How can a binder cover nonpolar side chains scattered over several helices while also accommodating the charged and polar groups between them? That is the problem posed by this site on a PH domain-containing protein from an unclassified Cryobacterium. Every structure here is modelled, so read each effect on binding as a prediction rather than a measurement.

Target sequence: MEESSPLVLGEPDEERVRWIKRLRQRGGLQREISGVPYALFGAHDWDSLVGQFAQARLLATPMPELEALFAALGKSYYFYAPFENGLFDFPTVVERRQSLSRSWGKSVRTLERLEERGALVLDYYFQKMLDSRYGMQLISDIDDRYKALKWWMDQRGLSVPDEEWDVDVVPERIYRVINLYVNGYPESAHAVAERGLEAEKNVRKYEIRDTANDA

Starting nanobody: QVQLVESGGGLVQAGGSLRLSCAVSGRTFLIGMVGWFRQAPGKEREFVAGILWFGGSTYVADSAKGRFTISRDNAKNSVYLQMDSLKPEDTALYYCAAIPPFLLLFYDRPKAYAYWGQGTQVTVSS

Backbone model:
């Protein structure tokens, strides 16, 4: 019996998927290459191509597949906030994978498999983003996801100032709060949520990891 | 918000099979993934398997690969964990839980899950 499948995503555009994977080569999205079929991504030049990837990232659901793929493309995804070169500014995809492999503790082969699945997921978001019939639904879906995250944080006492929630990308402060909390540093998470990123160092150095189970 | 109700637990002989069900109701647009966790006495709650609410991709913990299959019935808003080749070590209280979409990077961490069922007991006798 066939297990649940990403076919709920619809038929992939095989040419777009192939080019998403090809764009990992060399400098990724950091350095322009020739021959890119820009129209396939709703773009007309390299800068607008990079912009389309940033927009697809904003619309996409965070998941290990997309984190691996964007790292291979030479871009931060959800880990720090802004869509920037940052932690993966290496000239080759091999170096970028090795950097993520060390950070995640996962083998390069595992990362390559995640990237392959990530290309299918990213193609799905390109299909939705480029299809005018779904424009309003995509806007509503983004809003609902932000509401759900805000609710999750509020229930845990991790609220941040309202102005942080008006950004087009997920701010580093919010990602750091989540990361600290889910990894067992709730006092540091509360400090960052309340006072900002600079508050972490005065709390984190004294905080013992909370290993108790969630209820 | 979101309610999760497990069923299908029970007593089974080693080598046997069970199918756990998780009925999902409420504001399901708040769900990124439904996951199954288990907790044996004296142990920490651990991830078993999960299925994306949108898209249907699945994740299975190493201890369960090849034996457990997670699936979803969209018409009934239900998620199933088919457990085959059961071992005494699988004895635990099994929970279904839902994680918001934005937190999916932390799908194997119980602290990231927003909604939890009450649990259903699975006991595997030798």
């Amino acid at each position: 019996m066939e297990e649940s499948s990403p076919l709920v995503l619809g038929e992939p555009d095989e040419e777009r998927v192939r080019w998403i994977k090809r764009l990992r080569q060399r400098g990724g999205l950091q350095r322009e290459i020739s021959g890119v079929p820009y129209a396939l991504f709703g773009a007309h030049d390299w800068d607008s191509l990079v912009g389309q990837f940033a927009q697809a990232r904003l619309l996409a659901t965070p998941m290990p597949e997309l984190e691996a793929l964007f790292a291979a493309l030479g871009k931060s995804y959800y880990f720090y906030a802004p869509f920037e070169n940052g932690l993966f500014d290496f000239p080759t995809v091999v170096e970028r994978r090795q950097s993520l492999s060390r950070s995640w503790g996962k083998s390069v082969r595992t990362l390559e498999r995640l990237e392959e699945r990530g290309a299918l997921v990213l193609d799905y978001y390109f299909q939705k983003m480029l299809d005018s019939r779904y424009g309003m639904q995509l806007i509503s879906d983004i809003d609902d996801r932000y509401k759900a995250l805000k609710w999750w944080m509020d229930q845990r006492g991790l609220s941040v100032p309202d102005e942080e929630w008006d950004v087009d990308v997920v701010p580093e402060r919010i990602y750091r709060v989540i990361n600290l909390y889910v990894n067992g540093y709730p006092e540091s998470a509360h400090a960052v949520a309340e006072r900002g990123l600079e508050a972490e160092k005065n709390v984190r150095k004294y905080e013992i990891r909370d290993t108790a189970n969630d209820a | 918000q979101v309610q999760l109700v497990e069923s299908g637990g029970g007593l089974v002989q080693a080598g046997g099979s069970l199918r756990l069900s998780c009925a999902v109701s409420g504001r399901t647009f708040l769900i990124g993934m439904v996951g199954w966790f288990r907790q044996a006495p004296g142990k920490e709650r651990e991830f078993v398997a999960g299925i994306l609410w949108f898209g249907g991709s699945t994740y299975v913990a190493d201890s369960a690969k090849g034996r457990f299959t997670i699936s979803r019935d969209n018409a009934k808003n239900s998620v199933y964990l088919q457990m085959d080749s059961l071992k005494p070590e699988d004895t635990a209280l099994y929970y279904c839980a839902a994680i918001p979409p934005f937190l999916l990077l932390f799908y194997d961490r119980p602290k990231a899950y927003a909604y939890w069922g009450q649990g259903t007991q699975v006991t595997v006798s030798s």

Numbering runs sequentially along each chain, not by an antibody scheme. All mutations are in the binder, and each step is compared with the parent sequence, the best design so far.

Q: In CDR3, L105 touches target P64, E67 and Y78. Does L to F at position 105 make the binder less effective?

A: No, it is predicted to be about equally effective, and the parent sequence stays. F105 meets target E67 and W104, apparently trading one set of contacts for a comparable one.

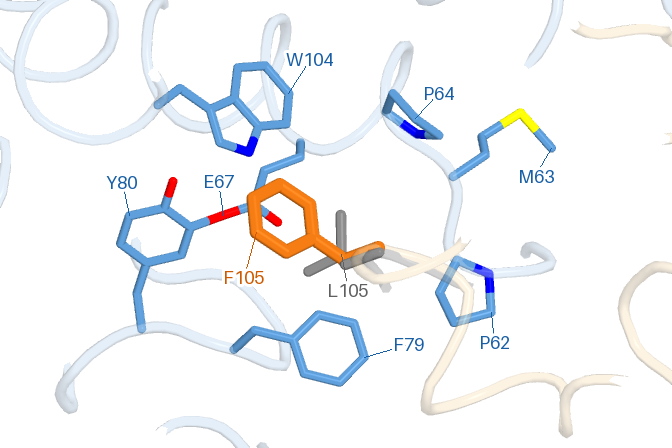
L to F at position 105, with the old side chain gray, the new one orange and target residues, including P64, E67 and W104, blue. In every panel, a dashed line is a polar contact in that particular model; the text follows the consensus of the predictions, so the two can differ.

Q: Binder L30 touches target A148, P100 touches W152, L103 touches L149, W152 and I178, and Y113 makes a backbone hydrogen bond to R156. Could L to V at position 30, P to I at 100, L to I at 103 and Y to R at 113 cost the binder some grip?

A: Yes, the predicted grip loosens, and the mutations are dropped. The variant cannot be placed reliably on the target, so contacts offer no explanation.

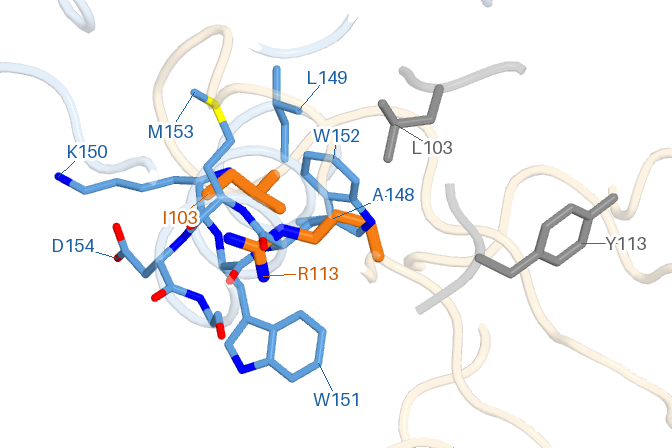
L to I at position 103 and Y to R at 113, overlaid on the parent's pose near target L149, W151 and W152.

Q: In CDR2, G55 only grazes target P6, V8 and L9, while CDR3's F102 touches target P62, L149 and V170. After G to Y at position 55 and F to Y at 102, does the binder attach better?

A: Yes, it is predicted to attach better, and both are kept. Y55 lies against target L7, L9, Y124 and Y125, hydrogen bonding to the last, and Y102 adds target R145 and Y146 while leaving V170. Broader aromatic packing probably helps, though neither mutation can be credited alone.

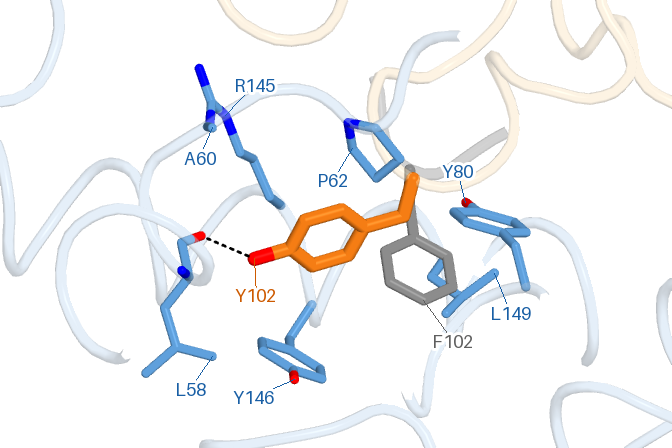
F to Y at position 102, beside target P62, R145, Y146 and L149.

Q: In CDR2, S57 hydrogen bonds to target R117. Does S to W at position 57 render the binder less effective?

A: No, it is predicted to be more effective, and W57 is kept. Its ring rests on target L9, R117 and V121, suggesting that covering this largely nonpolar patch outweighs the lost hydrogen bond.

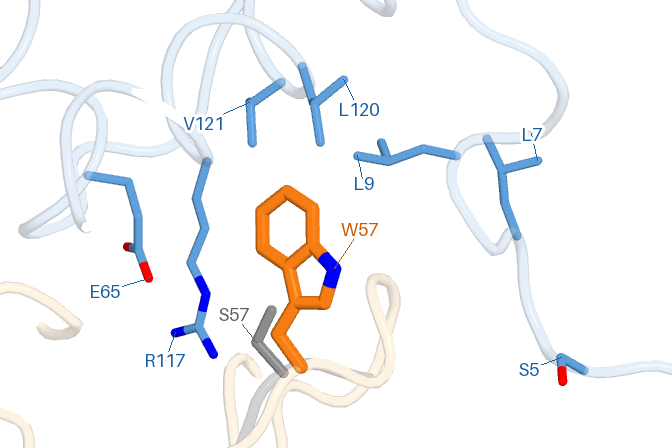
S to W at position 57, beside target L9, R117 and V121.

Q: In CDR3, P100 rests on target W152. Could P to V at position 100 cost the binder some grip?

A: No, the predicted grip tightens greatly, and V100 is kept. It touches target A148, while binder L105 gains target P62 and Y55 loses its hydrogen bond. These small shifts hardly explain so large a gain; removing proline's backbone constraint may let the loop settle better.

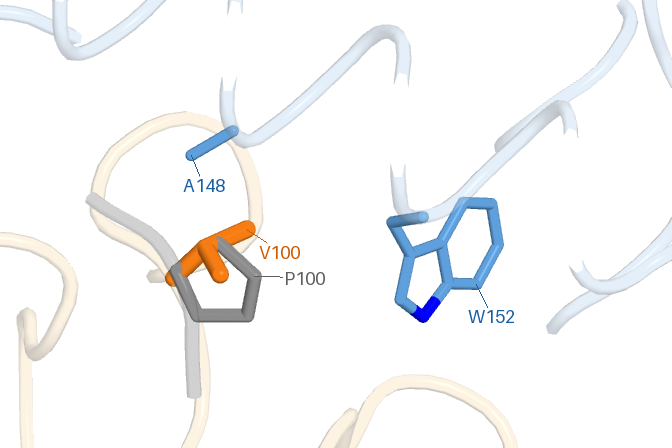
P to V at position 100, beside target A148 and W152.

Q: Binder L105 now touches target P62, M63, P64 and E67. After L to Y at position 105, does the binder attach better?

A: No, it is predicted to attach far less well, so leucine stays. Y105 keeps target E67 and hydrogen bonds to W104 but leaves P62 through P64. Since phenylalanine is tolerated in the starting design, the trouble may be the added hydroxyl or a closer fit in this parent sequence.

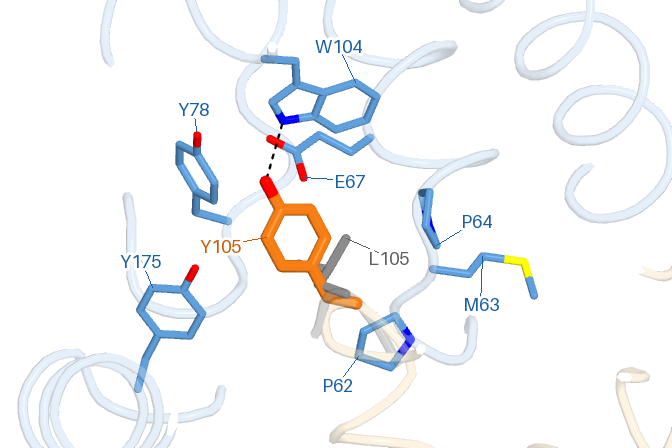
L to Y at position 105, beside target P62, P64, E67 and W104.

Q: In CDR2, F54 skims target P6, L7 and V8. Does F to I at position 54 make the binder less effective?

A: No, predicted binding is about equal, and the parent sequence stays. I54 merely brushes target V8 and R145, so probably little packing is at stake.

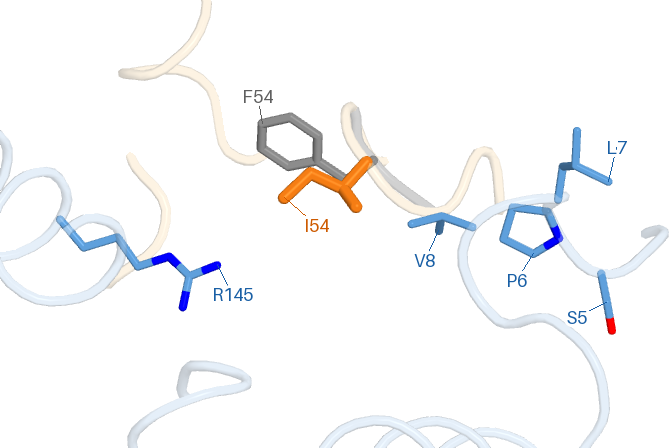
F to I at position 54, beside target P6, L7, V8 and R145.

Q: Binder Y55 and W57 cover the target patch around L9 and V121, Y102 sits among target residues including P62, Y146 and V170, and K111 forms a salt bridge with target D210. Could Y to G at position 55, W to S at 57, Y to H at 102 and K to R at 111 cost some grip?

A: Yes, the predicted grip loosens greatly, and none is kept. G55 and S57 scarcely reach the target, and H102 gains target F79 but loses T61, P62 and V170. R111 forms salt bridges with target D210 and D214, which apparently cannot offset the lost packing.

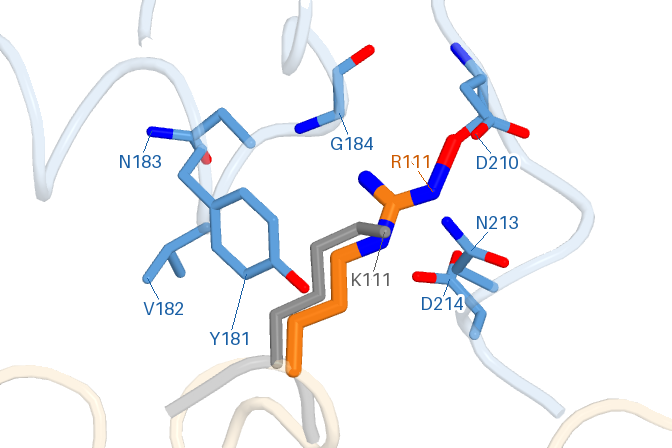
K to R at position 111, beside target V182, D210 and D214.

Q: Binder W57 touches target L9, E65, R117, L120 and V121, while Y102 touches target T61, P62, R145, Y146, L149 and V170. After W to S at position 57 and Y to I at 102, does the binder attach better?

A: No, it is predicted to attach far less well, and both aromatics stay. S57 hydrogen bonds to target E65, and I102 reaches only F79, Y146 and L149. The smaller side chains probably leave too much surface uncovered, though their effects cannot be separated.

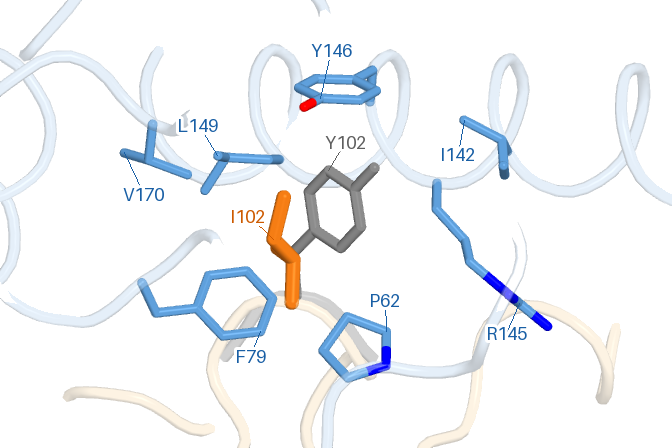
Y to I at position 102, beside target P62, F79, Y146 and L149.

Q: In CDR1, G26 has no lasting contact and L30 grazes target A148; in CDR3, F106 touches target Y175, I178, N179 and V182, and Y115 touches W151. Do G to A at position 26, L to I at 30, F to Y at 106 and Y to L at 115 render the binder less effective?

A: No, it is predicted to be more effective, and all four are kept. Y106 hydrogen bonds to target N179 and the Y80 backbone while still touching I178 and V182. I30 meets target D144 and R145, L115 retains target W151, and A26 remains unengaged. A well-partnered hydroxyl and closer CDR1 packing are plausible causes, but neither is isolated.

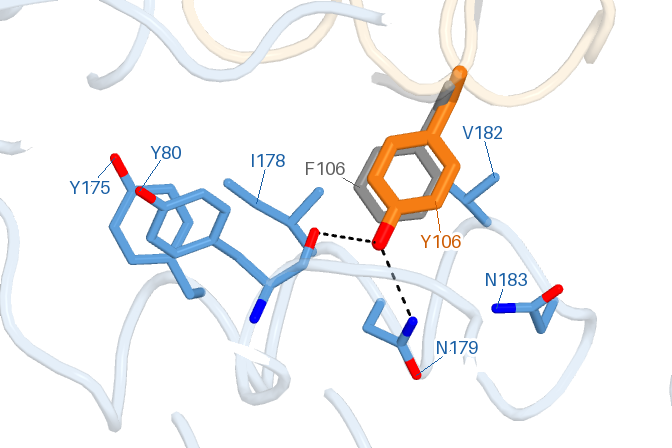
F to Y at position 106, beside target Y80, I178, N179 and V182.

Q: Binder L52 touches target M63, while Y55 touches target L9, M63 and V121 and makes a backbone hydrogen bond to S5. Could L to W at position 52 and Y to H at 55 cost some grip?

A: Yes, the predicted grip loosens, and both are dropped. W52 still touches target M63, but H55 rests only on target Y125. Histidine may cover the nonpolar patch less well, or the bulky tryptophan may shift the loop.

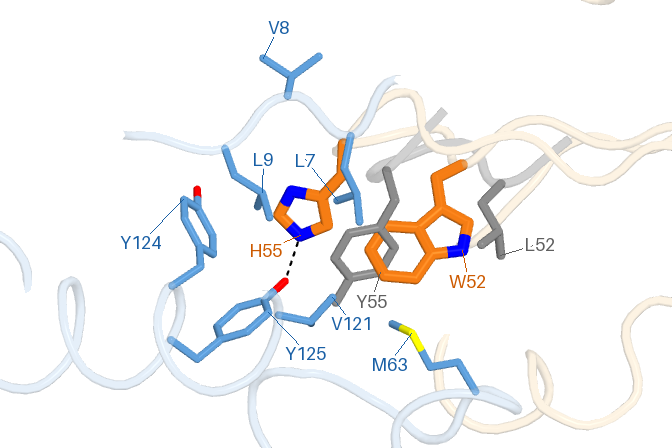
L to W at position 52 and Y to H at 55, beside target L9, M63, V121 and Y125.

Q: Binder F29 touches target A148 and W151, Y55 covers the L9 patch, and L115 touches W151. Binder R109 touches target V182 and hydrogen bonds to N183, close to the like-charged R209. After F to H at position 29, Y to N at 55, R to L at 109 and L to V at 115, does the binder attach better?

A: No, it is predicted to attach far less well, and the parent sequence stays. No trustworthy arrangement emerges, so the cause is uncertain. Lost packing and hydrogen bonding might outweigh any relief from charge repulsion.

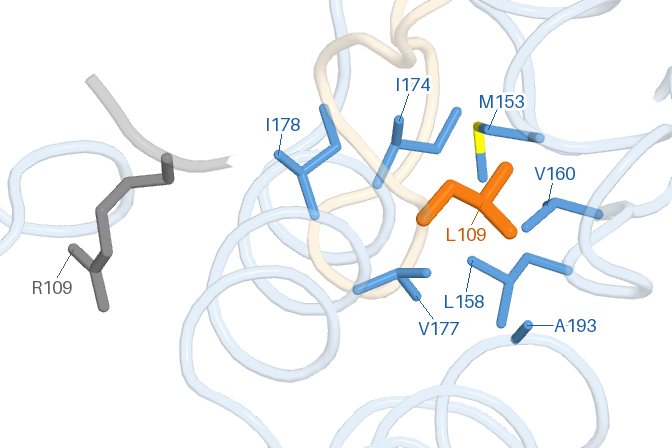
R to L at position 109, overlaid on the parent's pose, with target M153, I174, V177 and I178.

Q: In CDR2, Y59 lies against target P64 and E65 and hydrogen bonds to E65. Does Y to I at position 59 make the binder less effective?

A: Yes, it is predicted to be far less effective, so tyrosine stays. I59 makes no lasting contact, and binder L105 also loses target P64. Isoleucine has no hydroxyl for the glutamate and probably lacks the necessary reach.

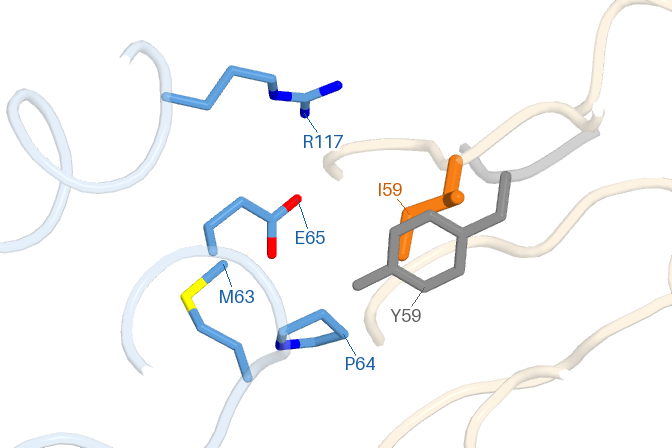
Y to I at position 59, beside target P64 and E65.

Q: Binder F54 now touches target V8 and Y124, and L115 touches target W151. Could F to L at position 54 and L to V at 115 cost some grip?

A: No, the predicted grip stays about as before, and the parent sequence is retained. L54 only brushes target L7, while V115 keeps target W151. Both positions seem to tolerate smaller nonpolar side chains.

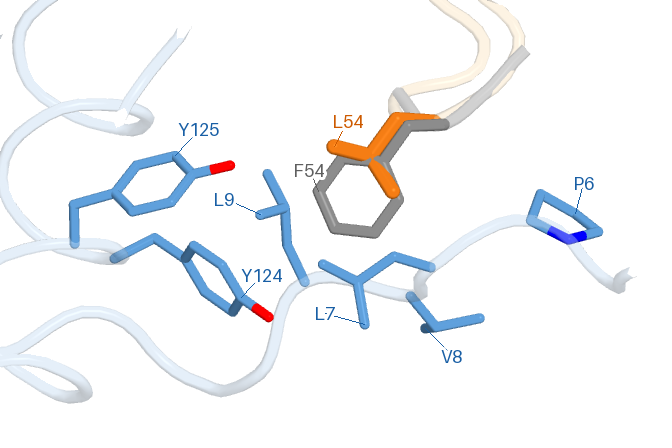
F to L at position 54, beside target L7, V8 and Y124.

The best design comes from step 10 and carries A26, I30, Y55, W57, V100, Y102, Y106 and L115. It is predicted to bind far better than the start, with a confidently modelled interface.

Final sequence: QVQLVESGGGLVQAGGSLRLSCAVSARTFIIGMVGWFRQAPGKEREFVAGILWFYGWTYVADSAKGRFTISRDNAKNSVYLQMDSLKPEDTALYYCAAIVPYLLLYYDRPKAYALWGQGTQVTVSS

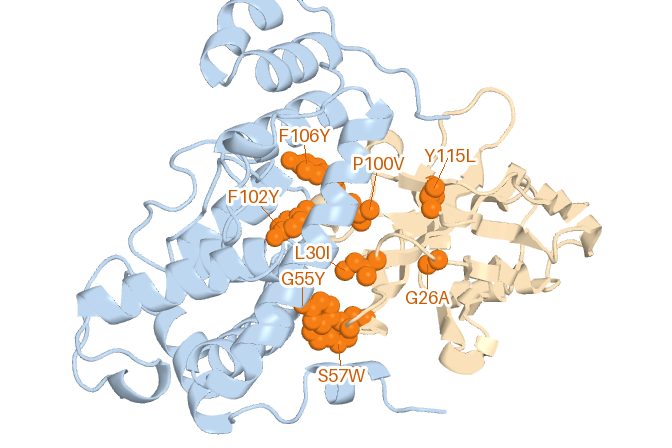
The final complex, with the target pale blue, the binder pale orange and side chains that differ from the start as orange spheres.

The predictions favor an interface carried by CDR2 and CDR3. Single mutations give the clearest support: tryptophan at 57 over target L9 and V121, tyrosine at 59 reaching target E65, and valine rather than proline at 100. Grouped mutations suggest tyrosines at 55 for the nonpolar patch, at 102 between target P62 and Y146, and at 106, where the hydroxyl finds partners. Positions 54 and 115 appear to accept various hydrophobic residues, and leucine suits 105. The predictions argue against tyrosine at 105, isoleucine at 59 and combinations that shrink the aromatics at 55, 57 and 102. Here, a new hydrogen bond or salt bridge should not be expected to repay lost packing.